Fitting a minibinder to a dioxygenase sheet

This site poses a double chemical problem. Its strands offer backbone groups that need hydrogen-bond partners, while its nonpolar side chains need cover, with charged residues close by. The target is a 2OG-Fe dioxygenase family protein from Paenibacillus mucilaginosus, and the binder has 70 residues.

Target sequence: MVRRHVRPPRAGERLGHQDHQYRILAKPQEAGLPTPEGIHRDGTTFILTFLIERCSIEGGETGIYSLNREPIGRLTLAEPMDCIIGDDRRTMHGVTPVTLRPGAESGYRDVLIAAFTKIPRGND

Starting binder: MPKTIHDLSAFLEREDNKLRLEITFTMRDRNGTDSRGSIVAESDENEPDPQPFFVLRARFDGSSFRFVRR

Modelled complex:
Amino acid sequence: MVRRHVRPPRAGERLGHQDHQYRILAKPQEAGLPTPEGIHRDGTTFILTFLIERCSIEGGETGIYSLNREPIGRLTLAEPMDCIIGDDRRTMHGVTPVTLRPGAESGYRDVLIAAFTKIPRGND
Amino acid sequence: MPKTIHDLSAFLEREDNKLRLEITFTMRDRNGTDSRGSIVAESDENEPDPQPFFVLRARFDGSSFRFVRR
């Protein structure tokens, strides 16, 4: 009789991911550009944007668009721990520039961006 | 408040028109203290098609973070 570790069957799959934490700077005469390429897709399955911190900035509004570039959602991640998850196969996204609040000398927007992809299984 | 987030893992369950995405992670604050968190994004049972995006906000219950649809 053979003993083995037994785990319950899973109905789904684990995703691969690439994660990056960014600080986008805003300066007195230079807005920060979270998405310099504008409205785009990353060619993944899901995109997570997780707000870490906003400091002395305005703007940085996330837009979600259909593949026909029609707006389907718009919001600003305002508080730490706010997040948005988008289906990157069915939507496009972009973030407006960040600018300094009146009276500030510097500012930034810190986010984690995680791109999730299906792990290749080969051609059977 | 987190300073970094790491050790992410994601699990996707898909059945017909229903979808559940679970993401777990570690948050490290500025004092070097780690906390575990999870995000669950799932389709509404009454919706015929999965939602194309989810907006979530953290709720802290004194021990862990839970994320709820806004």
């Amino acid at each position: 009789m053979v003993r083995r570790h037994v785990r319950p069957p899973r109905a789904g799959e684990r995703l691969g991911h690439q994660d990056h934490q960014y600080r986008i700077l805003a300066k007195p005469q230079e807005a920060g550009l979270p998405t310099p390429e504008g409205i785009h897709r990353d060619g993944t399955t899901f995109i997570l944007t997780f707000l870490i911190e906003r400091c002395s900035i305005e703007g940085g509004e996330t837009g979600i668009y259909s593949l026909n570039r029609e707006p389907i959602g718009r919001l600003t991640l305002a508080e730490p721990m706010d997040c948005i998850i988008g289906d990157d196969r069915r939507t496009m996204h972009g973030v407006t520039p960040v600018t300094l609040r009146p009276g500030a000398e510097s500012g930034y927007r810190d986010v984690l961006i995680a791109a999730f992809t299906k792990i290749p299984r080969g051609n059977d | 408040m987190p300073k970094t987030i790491h050790d992410l893992s994601a699990f996707l369950e898909r059945e017909d028109n229903k979808l559940r995405l679970e993401i777990t992670f570690t948050m490290r604050d500025r004092n070097g203290t780690d906390s575990r968190g999870s995000i669950v994004a799932e389709s509404d049972e009454n919706e015929p098609d999965p939602q194309p995006f989810f907006v979530l906000r953290a709720r802290f219950d004194g021990s862990s973070f839970r994320f709820v649809r806004r």

All structures and outcomes here are computed, with a prediction model's score, not an experiment, settling each comparison. Every trial modifies the parent, the best design so far. Residues belong to the binder unless marked as the target's.

Trial 1. Problem: How does I39W+F54I, in strands 4 and 5, fare? Solution: The predicted effect is negative, so the parent stays. I39 lies against target L48 and F50, whereas the bulkier tryptophan reaches only L48. I54 keeps the backbone hydrogen bond to target I85. A poorer nonpolar fit is plausible, but either replacement could be responsible.

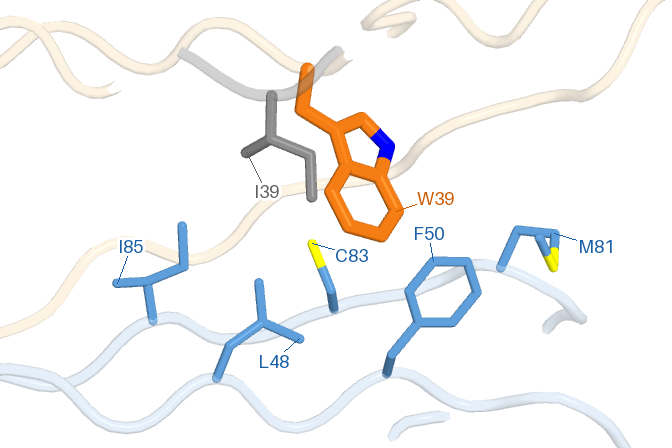
I39W near target L48, F50 and C83, with the old side chain gray, the new one orange and target residues blue. In every panel, a dashed line is a polar contact in that particular model; the text follows the consensus of the predictions, so the two can differ.

Trial 2. Problem: What does A10R do in strand 2? Solution: It is predicted to diminish binding and is dropped. A10 pairs its backbone with target L15 and nestles against target L15 and F116. Arginine merely grazes target P9, and the binder shifts, losing hydrogen bonds to target H17 and Q21. A long, charged side chain probably cannot fit this nonpolar spot.

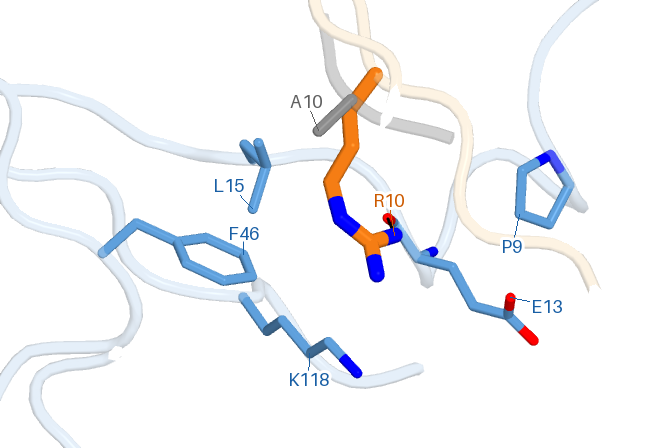
A10R with target P9, L15 and F46, the old binder overlaid on the new pose.

Trial 3. Problem: What follows from reversing a strand 2 charge with E15R? Solution: This design is expected to be a stronger binder and becomes the parent. E15 has no stable contact, and R15 sits near target R10, where like charges should repel. The contacts do not explain the gain.

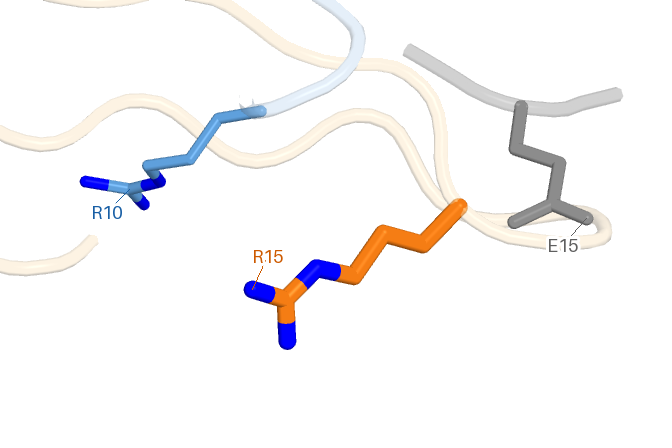
E15R beside target R10.

Trial 4. Problem: How does R14L+L56V+F60L compare? Solution: It is superior by the score, and all three replacements carry forward. Loop residue L60 reaches target M81, which F60 does not. In strand 5, V56 keeps the backbone bond to target C83 while its side chain moves from target I85 to C83. Position 14 gives up a faint touch on target A11. Covering the nonpolar methionine may help, though no replacement is tested alone.

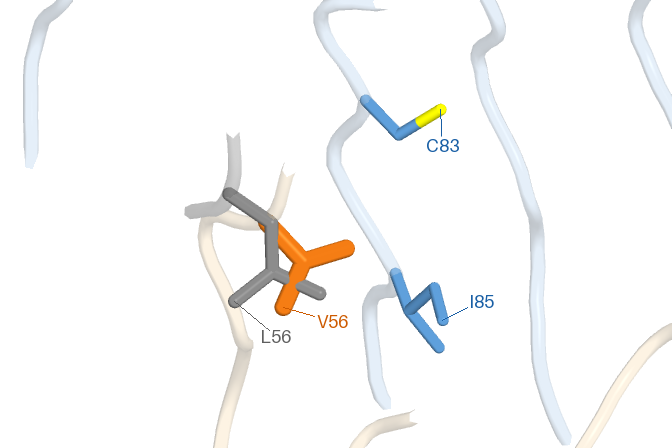
L56V beside target C83 and I85.

Trial 5. Problem: What comes of the charge-preserving loop replacements K3R+D49E? Solution: Together they are predicted to boost binding, giving a new parent. D49 has no lasting contact in the parent, while the longer E49 forms a salt bridge with target R90, and P50 regains a hydrogen bond there. R3 keeps the backbone bond to target Q21 but leaves target I52. Better reach to R90 is a possible cause, not separated from K3R.

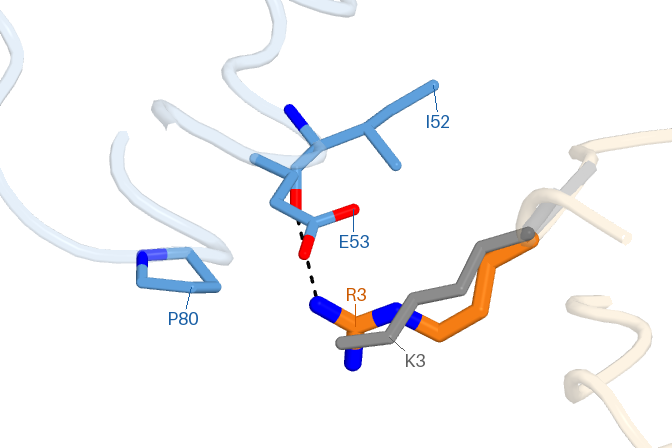
K3R near target I52, E53 and P80.

Trial 6. Problem: What about Q51R+A58L, in the loops flanking strand 5? Solution: The result is expected to be a much weaker binder and is discarded. R51 retains the backbone bond to target R90. L58 still touches target F50 and M81 but loses alanine's backbone pairing with M81, and bonds to target H17 and Q21 disappear elsewhere. Leucine may push the backbones apart, although the added positive charge near R90 could also matter.

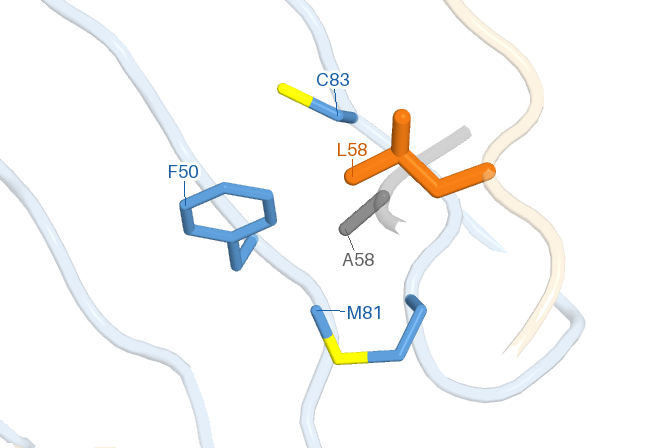
A58L among target F50, M81 and C83.

Trial 7. Problem: How does L12V+E13Y+I23V, in strands 2 and 3, perform? Solution: It is inferior by the score, and the parent stands. V12 keeps its backbone pairing with target E13 and its contact with target L15, but loses target F46, as does L19. Y13 only brushes target A11 and G12, and V23 still meets target F116. Uncovering F46 is a plausible cost, though the replacements cannot be judged separately.

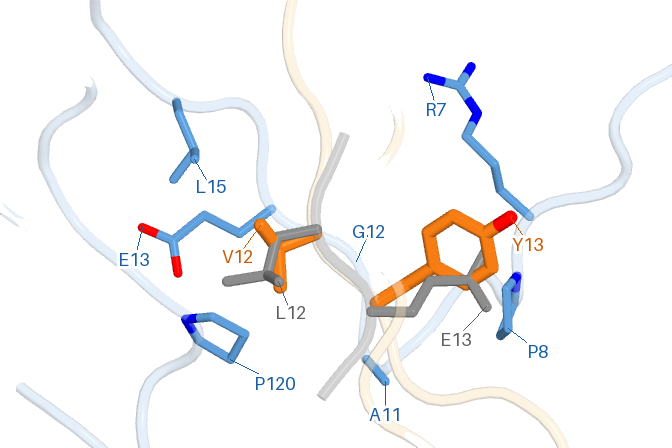
L12V and E13Y near target A11, G12, E13 and L15.

Trial 8. Problem: What is the effect of M27F+R30Q? Solution: Predicted binding is about the same, so neither is kept. In strand 3, F27 holds target M81 but loses target F50. Neutral Q30 gives up the loop's salt bridge to target E53, and R3 forms one instead, which may compensate.

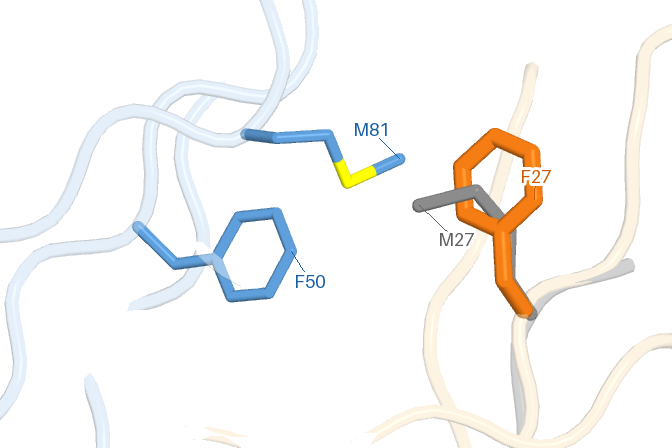
M27F beside target F50 and M81.

Trial 9. Problem: What happens with F11M+I39D+F53Y? Solution: The predicted effect is strongly negative, and the parent remains. The binder shifts. M11 trades target G12, E13 and R14 for A11; D39 loses target L48, F50 and C83; and Y53, in strand 5, leaves target I64, I72 and G73. Burying a carboxylate among nonpolar groups is costly, making I39D a suspect, but any of the three could contribute.

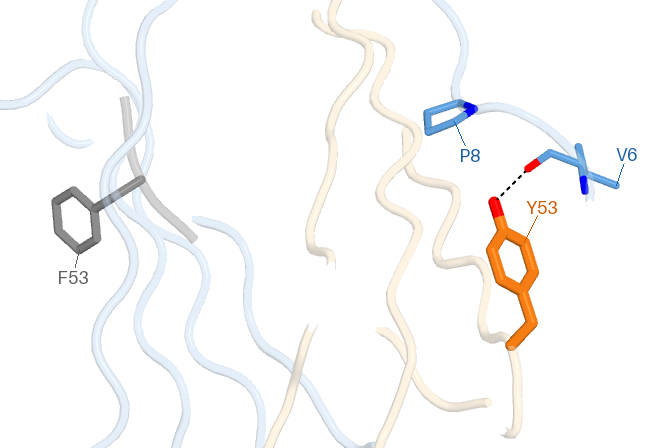
F53Y with target V6 and P8, the old binder overlaid on the new pose.

Trial 10. Problem: Where does R3E+F54L+A58K lead? Solution: It is predicted to diminish binding sharply and is set aside. E3 and L54 preserve their predecessors' contacts with target Q21 and I85, respectively. K58 loses both the packing on target F50 and M81 and the backbone pairing with M81. As in trial 6, a larger residue at 58 accompanies a broken pairing, which suggests limited room without proving it.

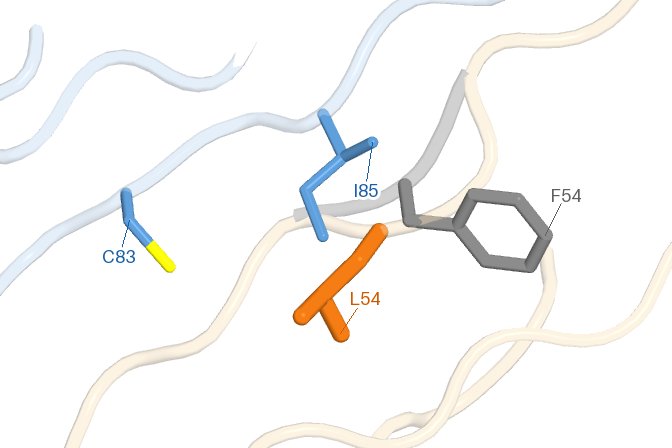
F54L beside target C83 and I85.

Trial 11. Problem: What does F11V alone do in strand 2? Solution: This design is expected to be a weaker binder and is not kept. The phenylalanine lies along target G12, E13 and R14, while valine reaches only G12. A broad ring probably covers this stretch of strand better than a short, branched side chain.

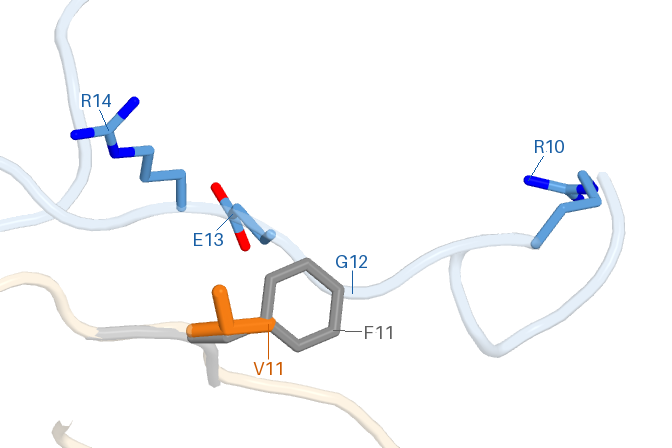
F11V along target G12, E13 and R14.

Trial 12. Problem: How does I5F+R15H+R30L compare? Solution: It is roughly level by the score, leaving the parent in place. In strand 1, F5 fits against target F50, I52 and L112 as isoleucine does, but loses the backbone bond to target Q21. H15 gives up a marginal touch on target A11, and L30 loses the salt bridge to target E53. That bridge again appears dispensable, unless opposing effects cancel.

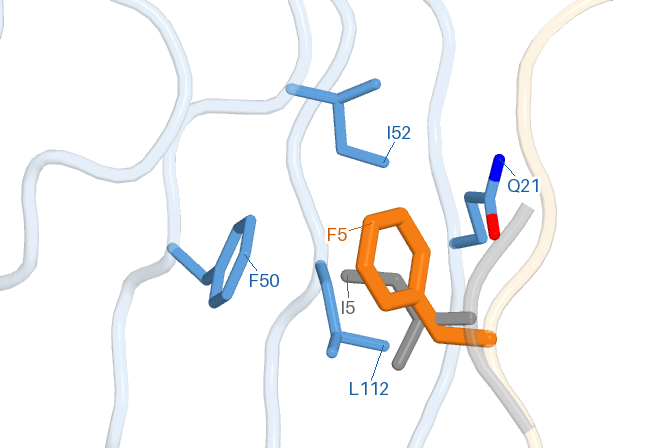
I5F among target Q21, F50, I52 and L112.

Trial 13. Problem: What does R3P do in the N-terminal loop? Solution: The predicted effect is neutral, and R3 stays. Proline keeps the backbone bond to target Q21 and adds contact with target I52, while L8 loses its bond to target H17. Position 3 seems to work through its backbone rather than its charge.

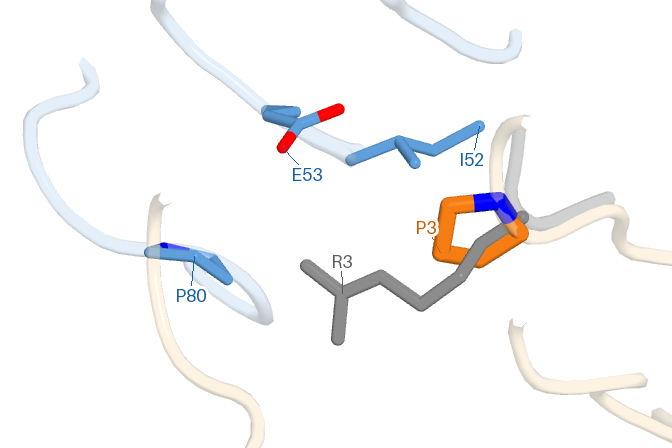
R3P near target I52, E53 and P80.

Trial 14. Problem: What comes of F67L near the C terminus? Solution: Binding is predicted to change little, so the parent continues. F67 touches target F50 and C83 in the starting design but has no stable contact in the parent. Leucine has none either, which probably explains the tie.

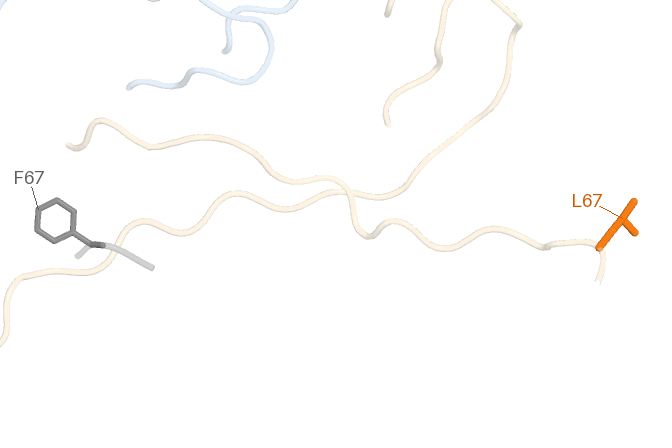
F67L, with the old binder overlaid on the new pose and no target residue near enough to draw.

Trial 15. Problem: How does A10L+F25M fare? Solution: It is far inferior by the score and is dropped. L10 loses the backbone pairing with target L15 and meets target H17, D19 and F116. The strand slips, so L12 now pairs with target L15 and L14 with target E13. In strand 3, M25 keeps target F50 and adds target M81. Together with A10R, this suggests that size matters at position 10, although F25M may contribute.

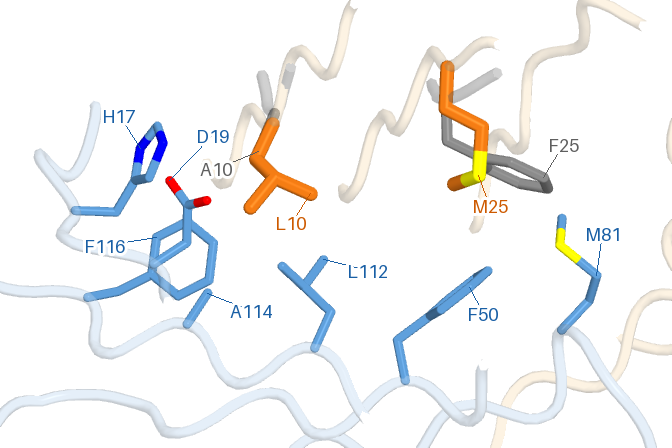
A10L and F25M with target H17, D19, F50, M81 and F116, the old binder overlaid on the new pose.

Trial 16. Problem: What does F54M do in strand 5? Solution: The predicted effect is negative, so F54 is retained. Methionine preserves the backbone bond to target I85 but loses the side-chain packing against it, and L19 leaves target F46. The rigid ring probably fills this space better than a flexible chain.

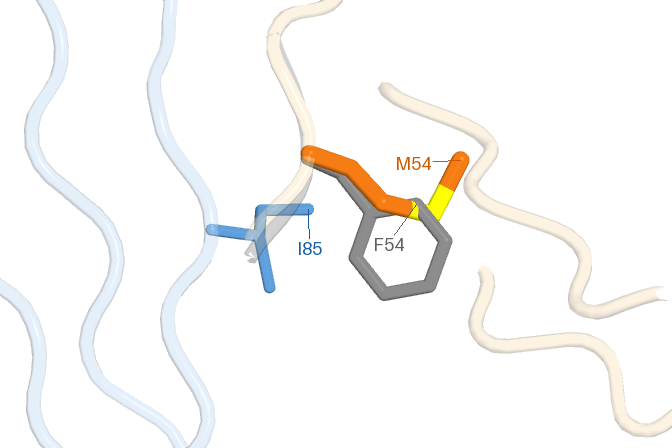
F54M beside target I85.

Trial 17. Problem: What follows from L14Y in strand 2? Solution: Expected binding is essentially unchanged, and the parent is kept. Both side chains only skim target A11, so the ring apparently finds little to cover. The salt bridge from E49 to target R90 disappears without a clear penalty, a caution against crediting it for trial 5.

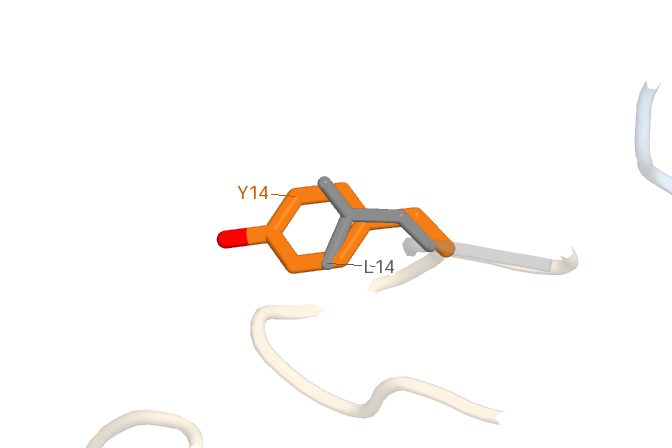
L14Y, with no target residue near enough to draw.

The best design comes from trial 5 and carries K3R+R14L+E15R+D49E+L56V+F60L. It is far superior to the start by the score, and its interface is predicted with confidence.

Final binder: MPRTIHDLSAFLELRDNKLRLEITFTMRDRNGTDSRGSIVAESDENEPEPQPFFVVRARLDGSSFRFVRR

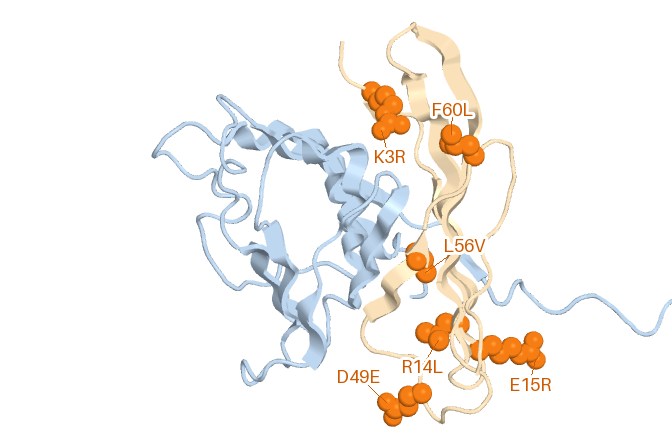
The final complex, with the target pale blue, the binder pale orange and side chains that differ from the start as orange spheres.

The predictions favor a binder that pairs backbones along two target stretches: A10 and L12 with target L15 and E13, and P52, F54, V56 and A58 with target D87, I85, C83 and M81. They favor alanine at 10 and probably at 58, and phenylalanine at 11 and 54. Evidence from combined replacements also supports nonpolar cover from L12 on target F46, I39 on target L48 and F50, F53 on target I64 and I72, and L60 on target M81. Arginine is preferred to glutamate at 15 for unclear reasons, while positions 3, 14, 30 and 67 appear more tolerant. The predictions argue against bulk at 10 or 58, smaller side chains at 11 or 12, and buried charge at 39.